# Antibody Fv substitutions against an HPr domain-containing protein

The target was an HPr domain-containing protein from Eubacteriales.

Target sequence: MITKKMFSTINEIQQIQRLASVCPEPVGIHSEDGSIIIDAKSYIGMYAIDFRRPVCIVTESKEFHEAIRDIGKTITD

Starting Fv, with VH and VL each numbered sequentially: VH: EVQLVQSGAEVKKPGESLKISCKGSGYTFTDYVIGWVRQMPGKGLEWMGIIEISNSETRYSPSFQGQVTISADKSITTAYLQWSSLKASDTAMYYCARSKTGIPPIILALWGQGTLVTVSS VL: DIVMTQTPLSSPVTLGQPASISCRSSQSDPNNPWAGVVSWLQQRPGQPPRLLIYEVSNRFSGVPDRFSGSGAGTDFTLKISRVEAEDVGVYYCMQSGEFPFTFGGGTKVEIK

The structures and binding effects described here, however plausible, were computed and not measured.

## Trial 1: VH E52W

VH E52W, in CDR-H2, gave lower predicted affinity than the starting design, which remained the incumbent. VH Glu52 had hydrogen-bonded to target Ser42 and to the backbone of Tyr43 and Ile44. Tryptophan still lay against Tyr43 and Ile44 but made none of those bonds, and VH Arg59 lost contact with target Ile44. A carboxylate suits the exposed backbone amides at the start of a helix, which probably explains why an indole was a poor replacement.

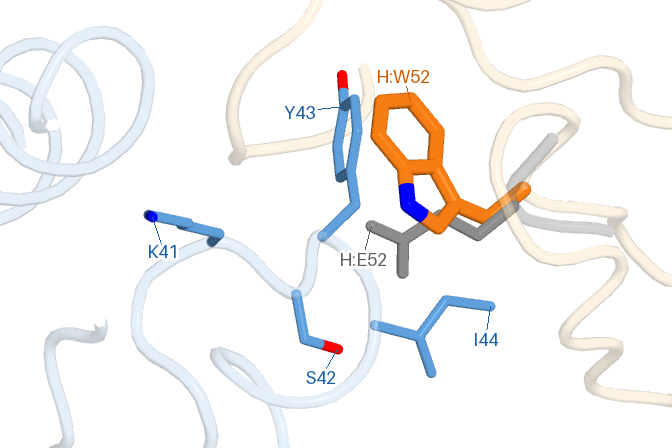
VH E52W beside target Lys41, Ser42, Tyr43 and Ile44, with the old side chain gray, the new one orange and target residues blue. Dashes in these pictures mark polar contacts in a single prediction; the text goes by what most predictions agree on, which may be fewer bonds.

## Trial 2: VH T58A and VL W34I

Combining VH T58A with VL W34I left predicted affinity about the same, and neither was kept. VH position 58 only grazed target Ile44 with either side chain. In CDR-L1, Trp34 had rested against target Ile10 and Ile13, whereas isoleucine met Tyr47 instead. VL Pro33 also picked up target Ser8 and Thr9, so the loop may have traded one set of contacts for a comparable one.

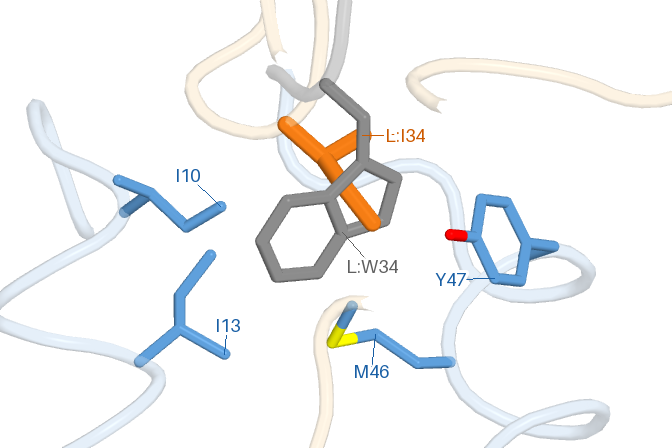
VL W34I with target Ile10, Ile13, Met46 and Tyr47.

## Trial 3: VH E52V

The VH E52V variant was a poorer predicted binder than the incumbent. Like tryptophan, valine kept contact with target Tyr43 and Ile44 but gave up the hydrogen bonds to their backbone and to Ser42. With both a large and a small hydrophobic residue falling short, the missing polar bonds looked a likelier cause than size.

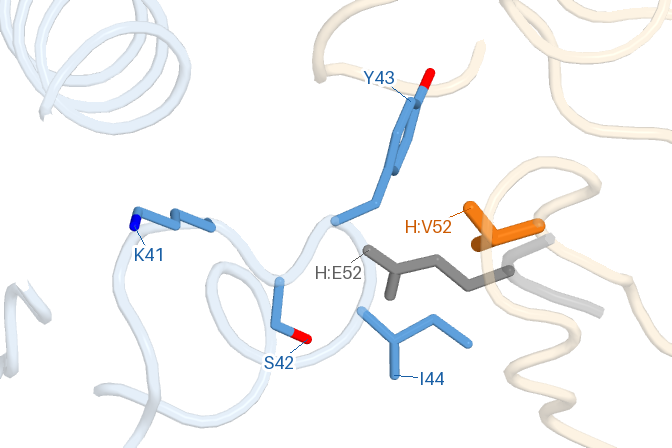
VH E52V near target Lys41, Ser42, Tyr43 and Ile44.

## Trial 4: VL N32H and G97Q

VL N32H and G97Q together came out about level in the prediction, so the incumbent stayed. Histidine settled against target Arg52, which asparagine had only brushed. Glutamine in CDR-L3 remained as marginal to target Tyr47 as glycine had been, and VL Phe99 lost contact with target Ile44. These changes either mattered little or offset each other.

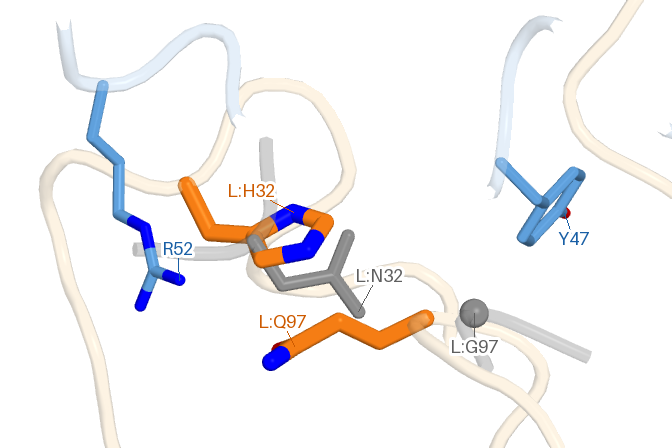
VL N32H and G97Q with target Tyr47 and Arg52.

## Trial 5: VH E52Y and P105I

With VH E52Y and P105I, predicted affinity was far lower, and both were discarded. The variant could not be placed reliably on the target, so its contacts were unknown. Tyrosine removed the carboxylate that had bound target Ser42 and the adjoining backbone, while isoleucine replaced a CDR-H3 proline that had skimmed target Ile10, Gln14 and Tyr47. Losing VH Glu52 probably hurt again, but a change in loop shape could have contributed.

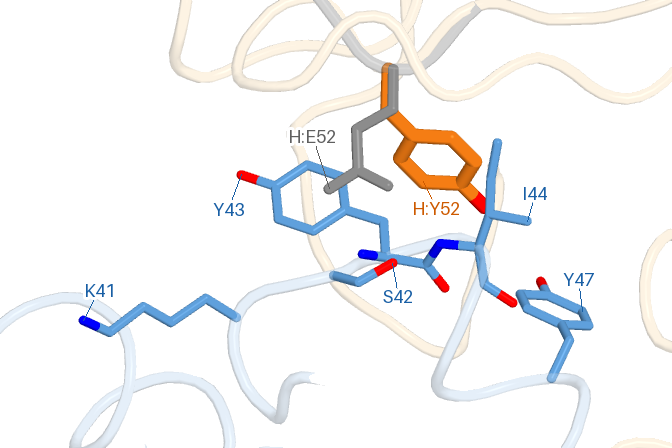
VH E52Y, with the variant laid onto the earlier design's pose, among target Lys41, Ser42, Tyr43, Ile44 and Tyr47.

## Trial 6: VH D31E and I103N

VH D31E plus I103N made no appreciable difference to predicted affinity, and the pair was not retained. In CDR-H1, Glu31 lacked the backbone hydrogen bond that Asp31 had made to target Tyr43. In CDR-H3, Asn103 gave up isoleucine's packing against target Gln14, Gln17 and Arg18, but its own backbone bonded to Tyr43. That new bond may have compensated for the losses.

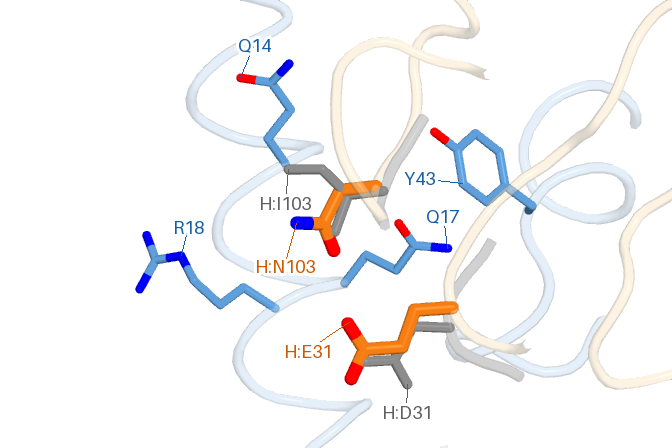
VH I103N and D31E with target Gln14, Gln17, Arg18 and Tyr43.

## Trial 7: VL N32R and E98R

The variant carrying VL N32R and E98R roughly tied with the incumbent in the prediction and did not replace it. VL Arg32 hydrogen-bonded to the backbone of target Tyr47, whereas asparagine had merely grazed target Arg52. VL position 98 stayed at the fringe of Tyr47 despite its reversed charge. An added hydrogen bond thus brought no evident net benefit, perhaps because ordering a long, flexible side chain has a cost.

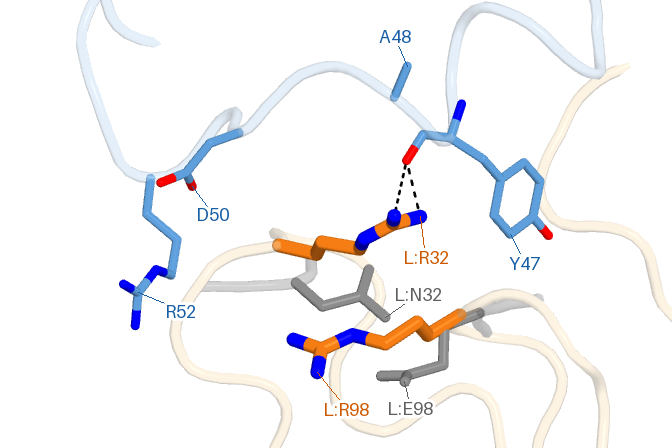
VL N32R and E98R near target Tyr47, Ala48, Asp50 and Arg52.

## Trial 8: VL S96W and E98V

VL S96W with E98V came out behind in the prediction and was dropped. The backbone hydrogen bond from VL position 96 to target Tyr47 disappeared, and valine lost glutamate's faint contact with that tyrosine. VH Pro104 also lost its backbone bond to target Gln14 and its packing against Gln17 and Tyr43. New contacts of VH Thr101 with target Tyr43 and VL Pro33 with target Thr9 apparently did not compensate. Neither substitution could be blamed alone.

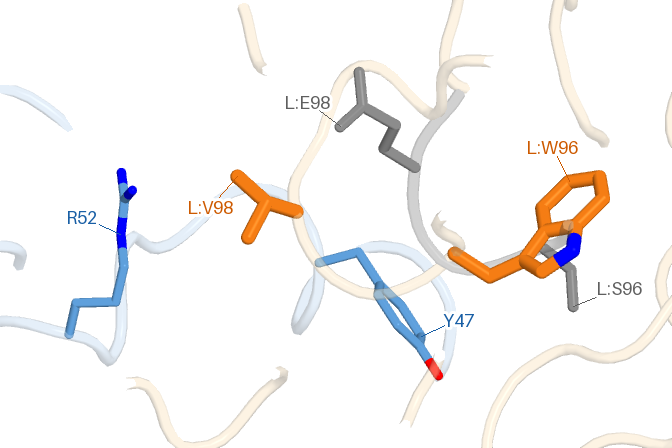
VL S96W and E98V with target Tyr47 and Arg52.

## Trial 9: VL N32S and S96R

Introducing VL N32S and S96R produced a poorer predicted binder, leaving the incumbent in place. Local contacts did not explain this: VL Ser32 still brushed target Arg52, and VL Arg96 kept the backbone bond to target Tyr47. Farther away, VH Ile103 lost target Arg18 and VH Pro104 lost target Met46, although VH Thr101 gained Tyr43. As in trial 8, the cost may have come indirectly through CDR-H3.

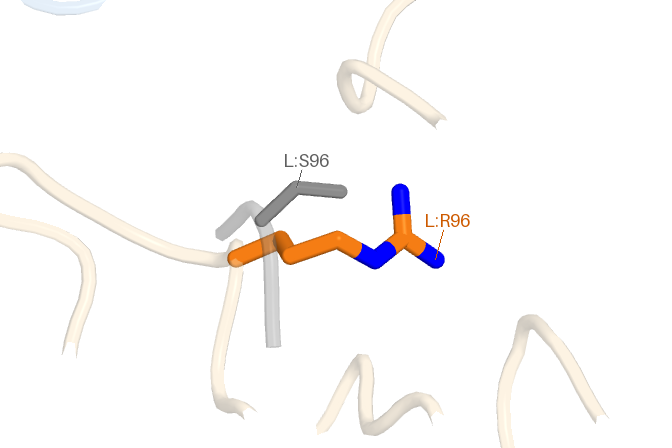
VL S96R, with no target residue close enough to be drawn.

## Trial 10: VL S96W and G97F

When VL S96W was paired with G97F, predicted affinity was essentially unchanged, and neither was adopted. This time VL Trp96 preserved the backbone bond to target Tyr47. VL Phe97 hardly reached that tyrosine, and VL Pro33 added contact with target Thr9. Tryptophan was therefore tolerable at position 96 in this combination, which also left the contacts of VH Pro104 intact.

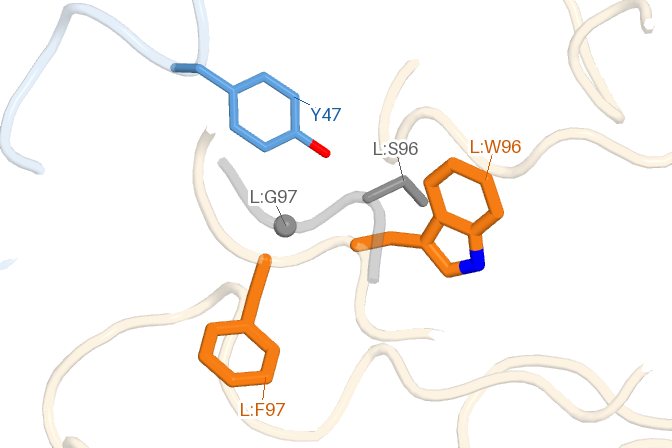
VL S96W and G97F beside target Tyr47.

## Trial 11: VL F101Y

VL F101Y, in CDR-L3, lowered predicted affinity and was set aside. Both rings packed against target Tyr47. Elsewhere, VL Pro33 gained target Thr9 and VH Arg59 lost target Ile44. The contacts offered no clear explanation, though the added hydroxyl may have been unwelcome in a snug, nonpolar spot.

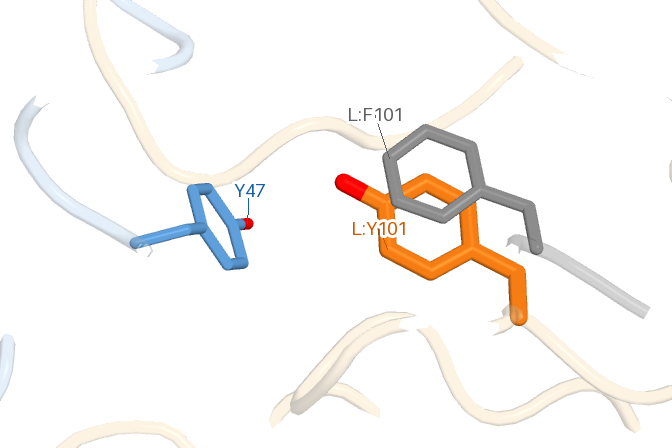
VL F101Y next to target Tyr47.

## Trial 12: VH G102P and VL N31E

VH G102P together with VL N31E came out ahead in the prediction, and this variant became the incumbent. The contacts did not show why. VH position 102 lost its backbone hydrogen bond to target Tyr43, and VL Glu31 only grazed target Arg52, against which asparagine had packed. VL Pro33 gained target Thr9 while VH Arg59 lost target Ile44, just as in trial 11.

Proline may have stiffened CDR-H3 in a useful shape, or glutamate may have attracted target Arg52 from a distance. Neither substitution was tested alone.

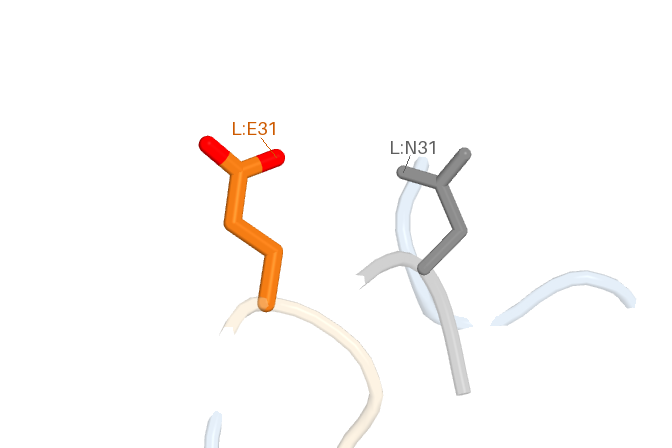
VL N31E, with the earlier binder laid onto the variant's pose and no target residue near enough to be drawn.

## Trial 13: VH P104V

VH P104V made a far better predicted binder and was carried forward with the previous pair. Valine kept proline's backbone hydrogen bond to target Gln14 and its packing against Gln17, Tyr43 and Met46. It added a backbone bond to Gln17 and contact with Tyr47. The backbones of VH Asp31 and Pro102 also bonded to target Tyr43, and VH Arg59 regained target Ile44 as VL Phe99 lost it.

Unlike proline, valine has a backbone NH to donate and allows a wider range of backbone angles. Those features, with a compact hydrophobic side chain, probably let CDR-H3 sit more closely against the target's helices.

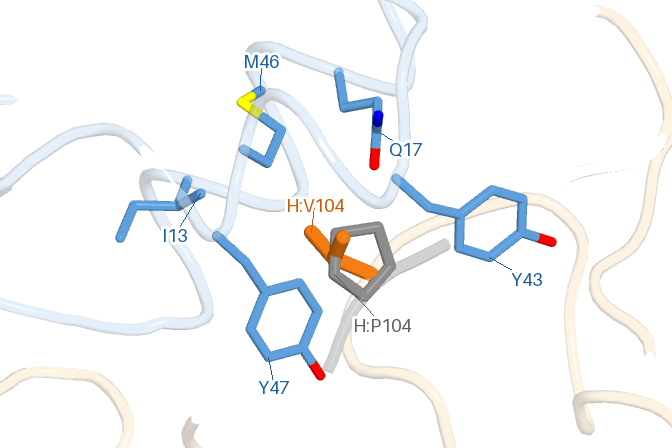
VH P104V among target Ile13, Gln17, Tyr43, Met46 and Tyr47.

## Trial 14: VL N32D

After VL N32D, predicted affinity was about the same as the new incumbent's, and the substitution was not kept. VL Asn32 by now lay against target Arg52, and aspartate did likewise, while VH Pro105 lost contact with target Gln14. Placing a negative charge beside the arginine did not produce a new salt bridge, possibly because VL Asp29 already paired with it.

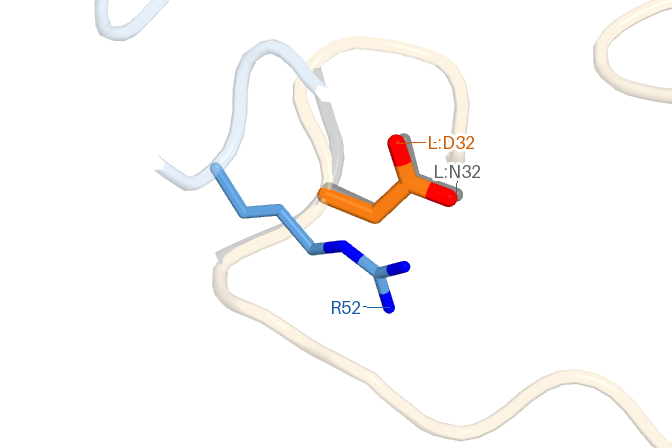
VL N32D beside target Arg52.

## Trial 15: VL E98Q

VL E98Q was neutral in the prediction, so the incumbent stood. Glutamate and glutamine both made only glancing contact with target Tyr47, and no other contacts changed. The charge at this peripheral position seemed to matter little.

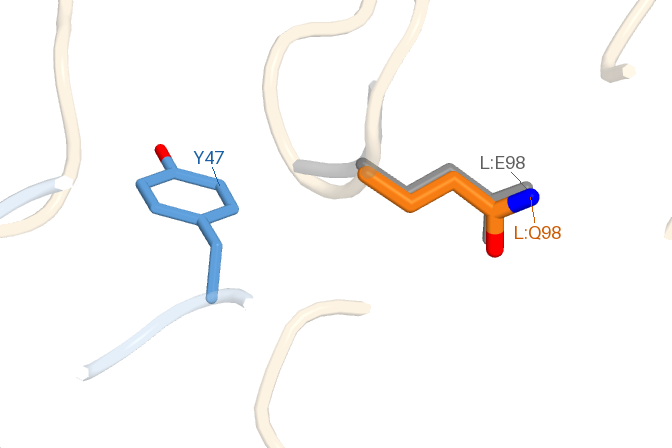
VL E98Q near target Tyr47.

## Trial 16: VL N32D and E98Q

Putting VL N32D and E98Q together gave a predicted binder on a par with the incumbent, and neither was carried forward. VL Asp32 rested against target Arg52 as asparagine had, and VL Gln98 stayed at the edge of target Tyr47. Each had been neutral alone, and they showed no sign of cooperating.

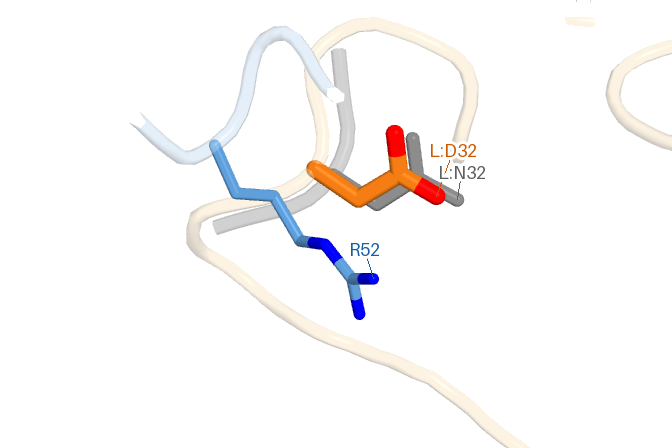
VL N32D in the paired variant, with target Arg52.

## Trial 17: VH S99Y

VH S99Y, in CDR-H3, came out far behind in the prediction and was rejected. Serine had hydrogen-bonded to target Tyr43. Tyrosine both bonded to it and packed against it, and VL Phe99 regained target Ile44. However, VH Thr101 lost its backbone bond to target Tyr43, VH Ile103 lost Gln17, and VH Val104 lost Tyr47. The bulky ring probably made its own contact at the expense of the rest of the loop's fit.

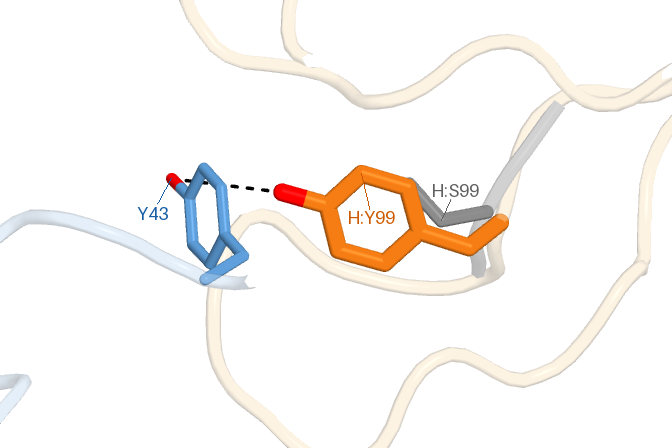
VH S99Y next to target Tyr43.

## The final design

The best design was the one from trial 13, carrying VH G102P, VH P104V and VL N31E. Its predicted affinity was far higher than the starting design's, and its interface was modelled with confidence.

Final sequence: VH: EVQLVQSGAEVKKPGESLKISCKGSGYTFTDYVIGWVRQMPGKGLEWMGIIEISNSETRYSPSFQGQVTISADKSITTAYLQWSSLKASDTAMYYCARSKTPIVPIILALWGQGTLVTVSS VL: DIVMTQTPLSSPVTLGQPASISCRSSQSDPENPWAGVVSWLQQRPGQPPRLLIYEVSNRFSGVPDRFSGSGAGTDFTLKISRVEAEDVGVYYCMQSGEFPFTFGGGTKVEIK

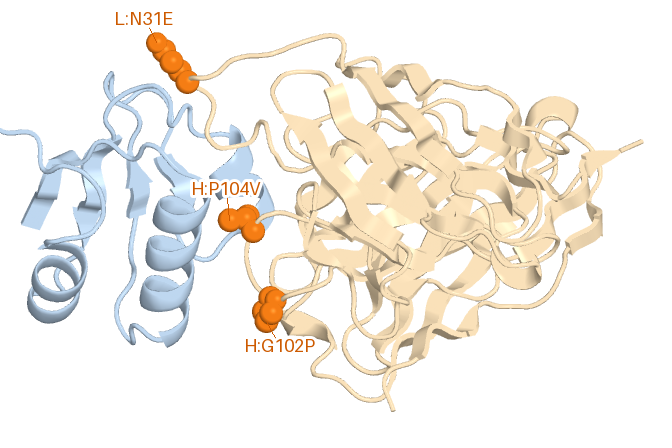
The whole final complex, with the target pale blue, the binder pale orange and the side chains that differ from the start as orange spheres.

## What this target wants from a binder

The predictions favored a binder that surrounded target Tyr43 and Tyr47 with backbone hydrogen bonds and nonpolar packing. Tyr43 bonded to VH Ser99 and to the backbones of VH Asp31, Thr101 and Pro102. Tyr47 bonded to the backbones of VH Ile106 and VL Ser96, and lay against VH Val104 and Ile106 and VL Trp34, Phe99 and Phe101. Around this core, VH Ile50 and Arg59 covered target Ile44, while CDR-L1 met target Ile10, Ile13, Phe51 and Arg52.

The clearest predicted preferences were for glutamate at VH 52, to bind target Ser42 and the adjoining backbone, and valine at VH 104, to combine backbone bonding with compact packing. Small serine at VH 99 and phenylalanine at VL 101 each beat tyrosine. VH Pro102 and VL Glu31 were favored as a pair.

The predictions argued against hydrophobic or aromatic replacements at VH 52, bulk at VH 99 and a ring hydroxyl at VL 101. Large residues at VL 96 looked risky, though they were only tried alongside other substitutions. No variant altered at VL 32, 97 or 98 brought a predicted gain.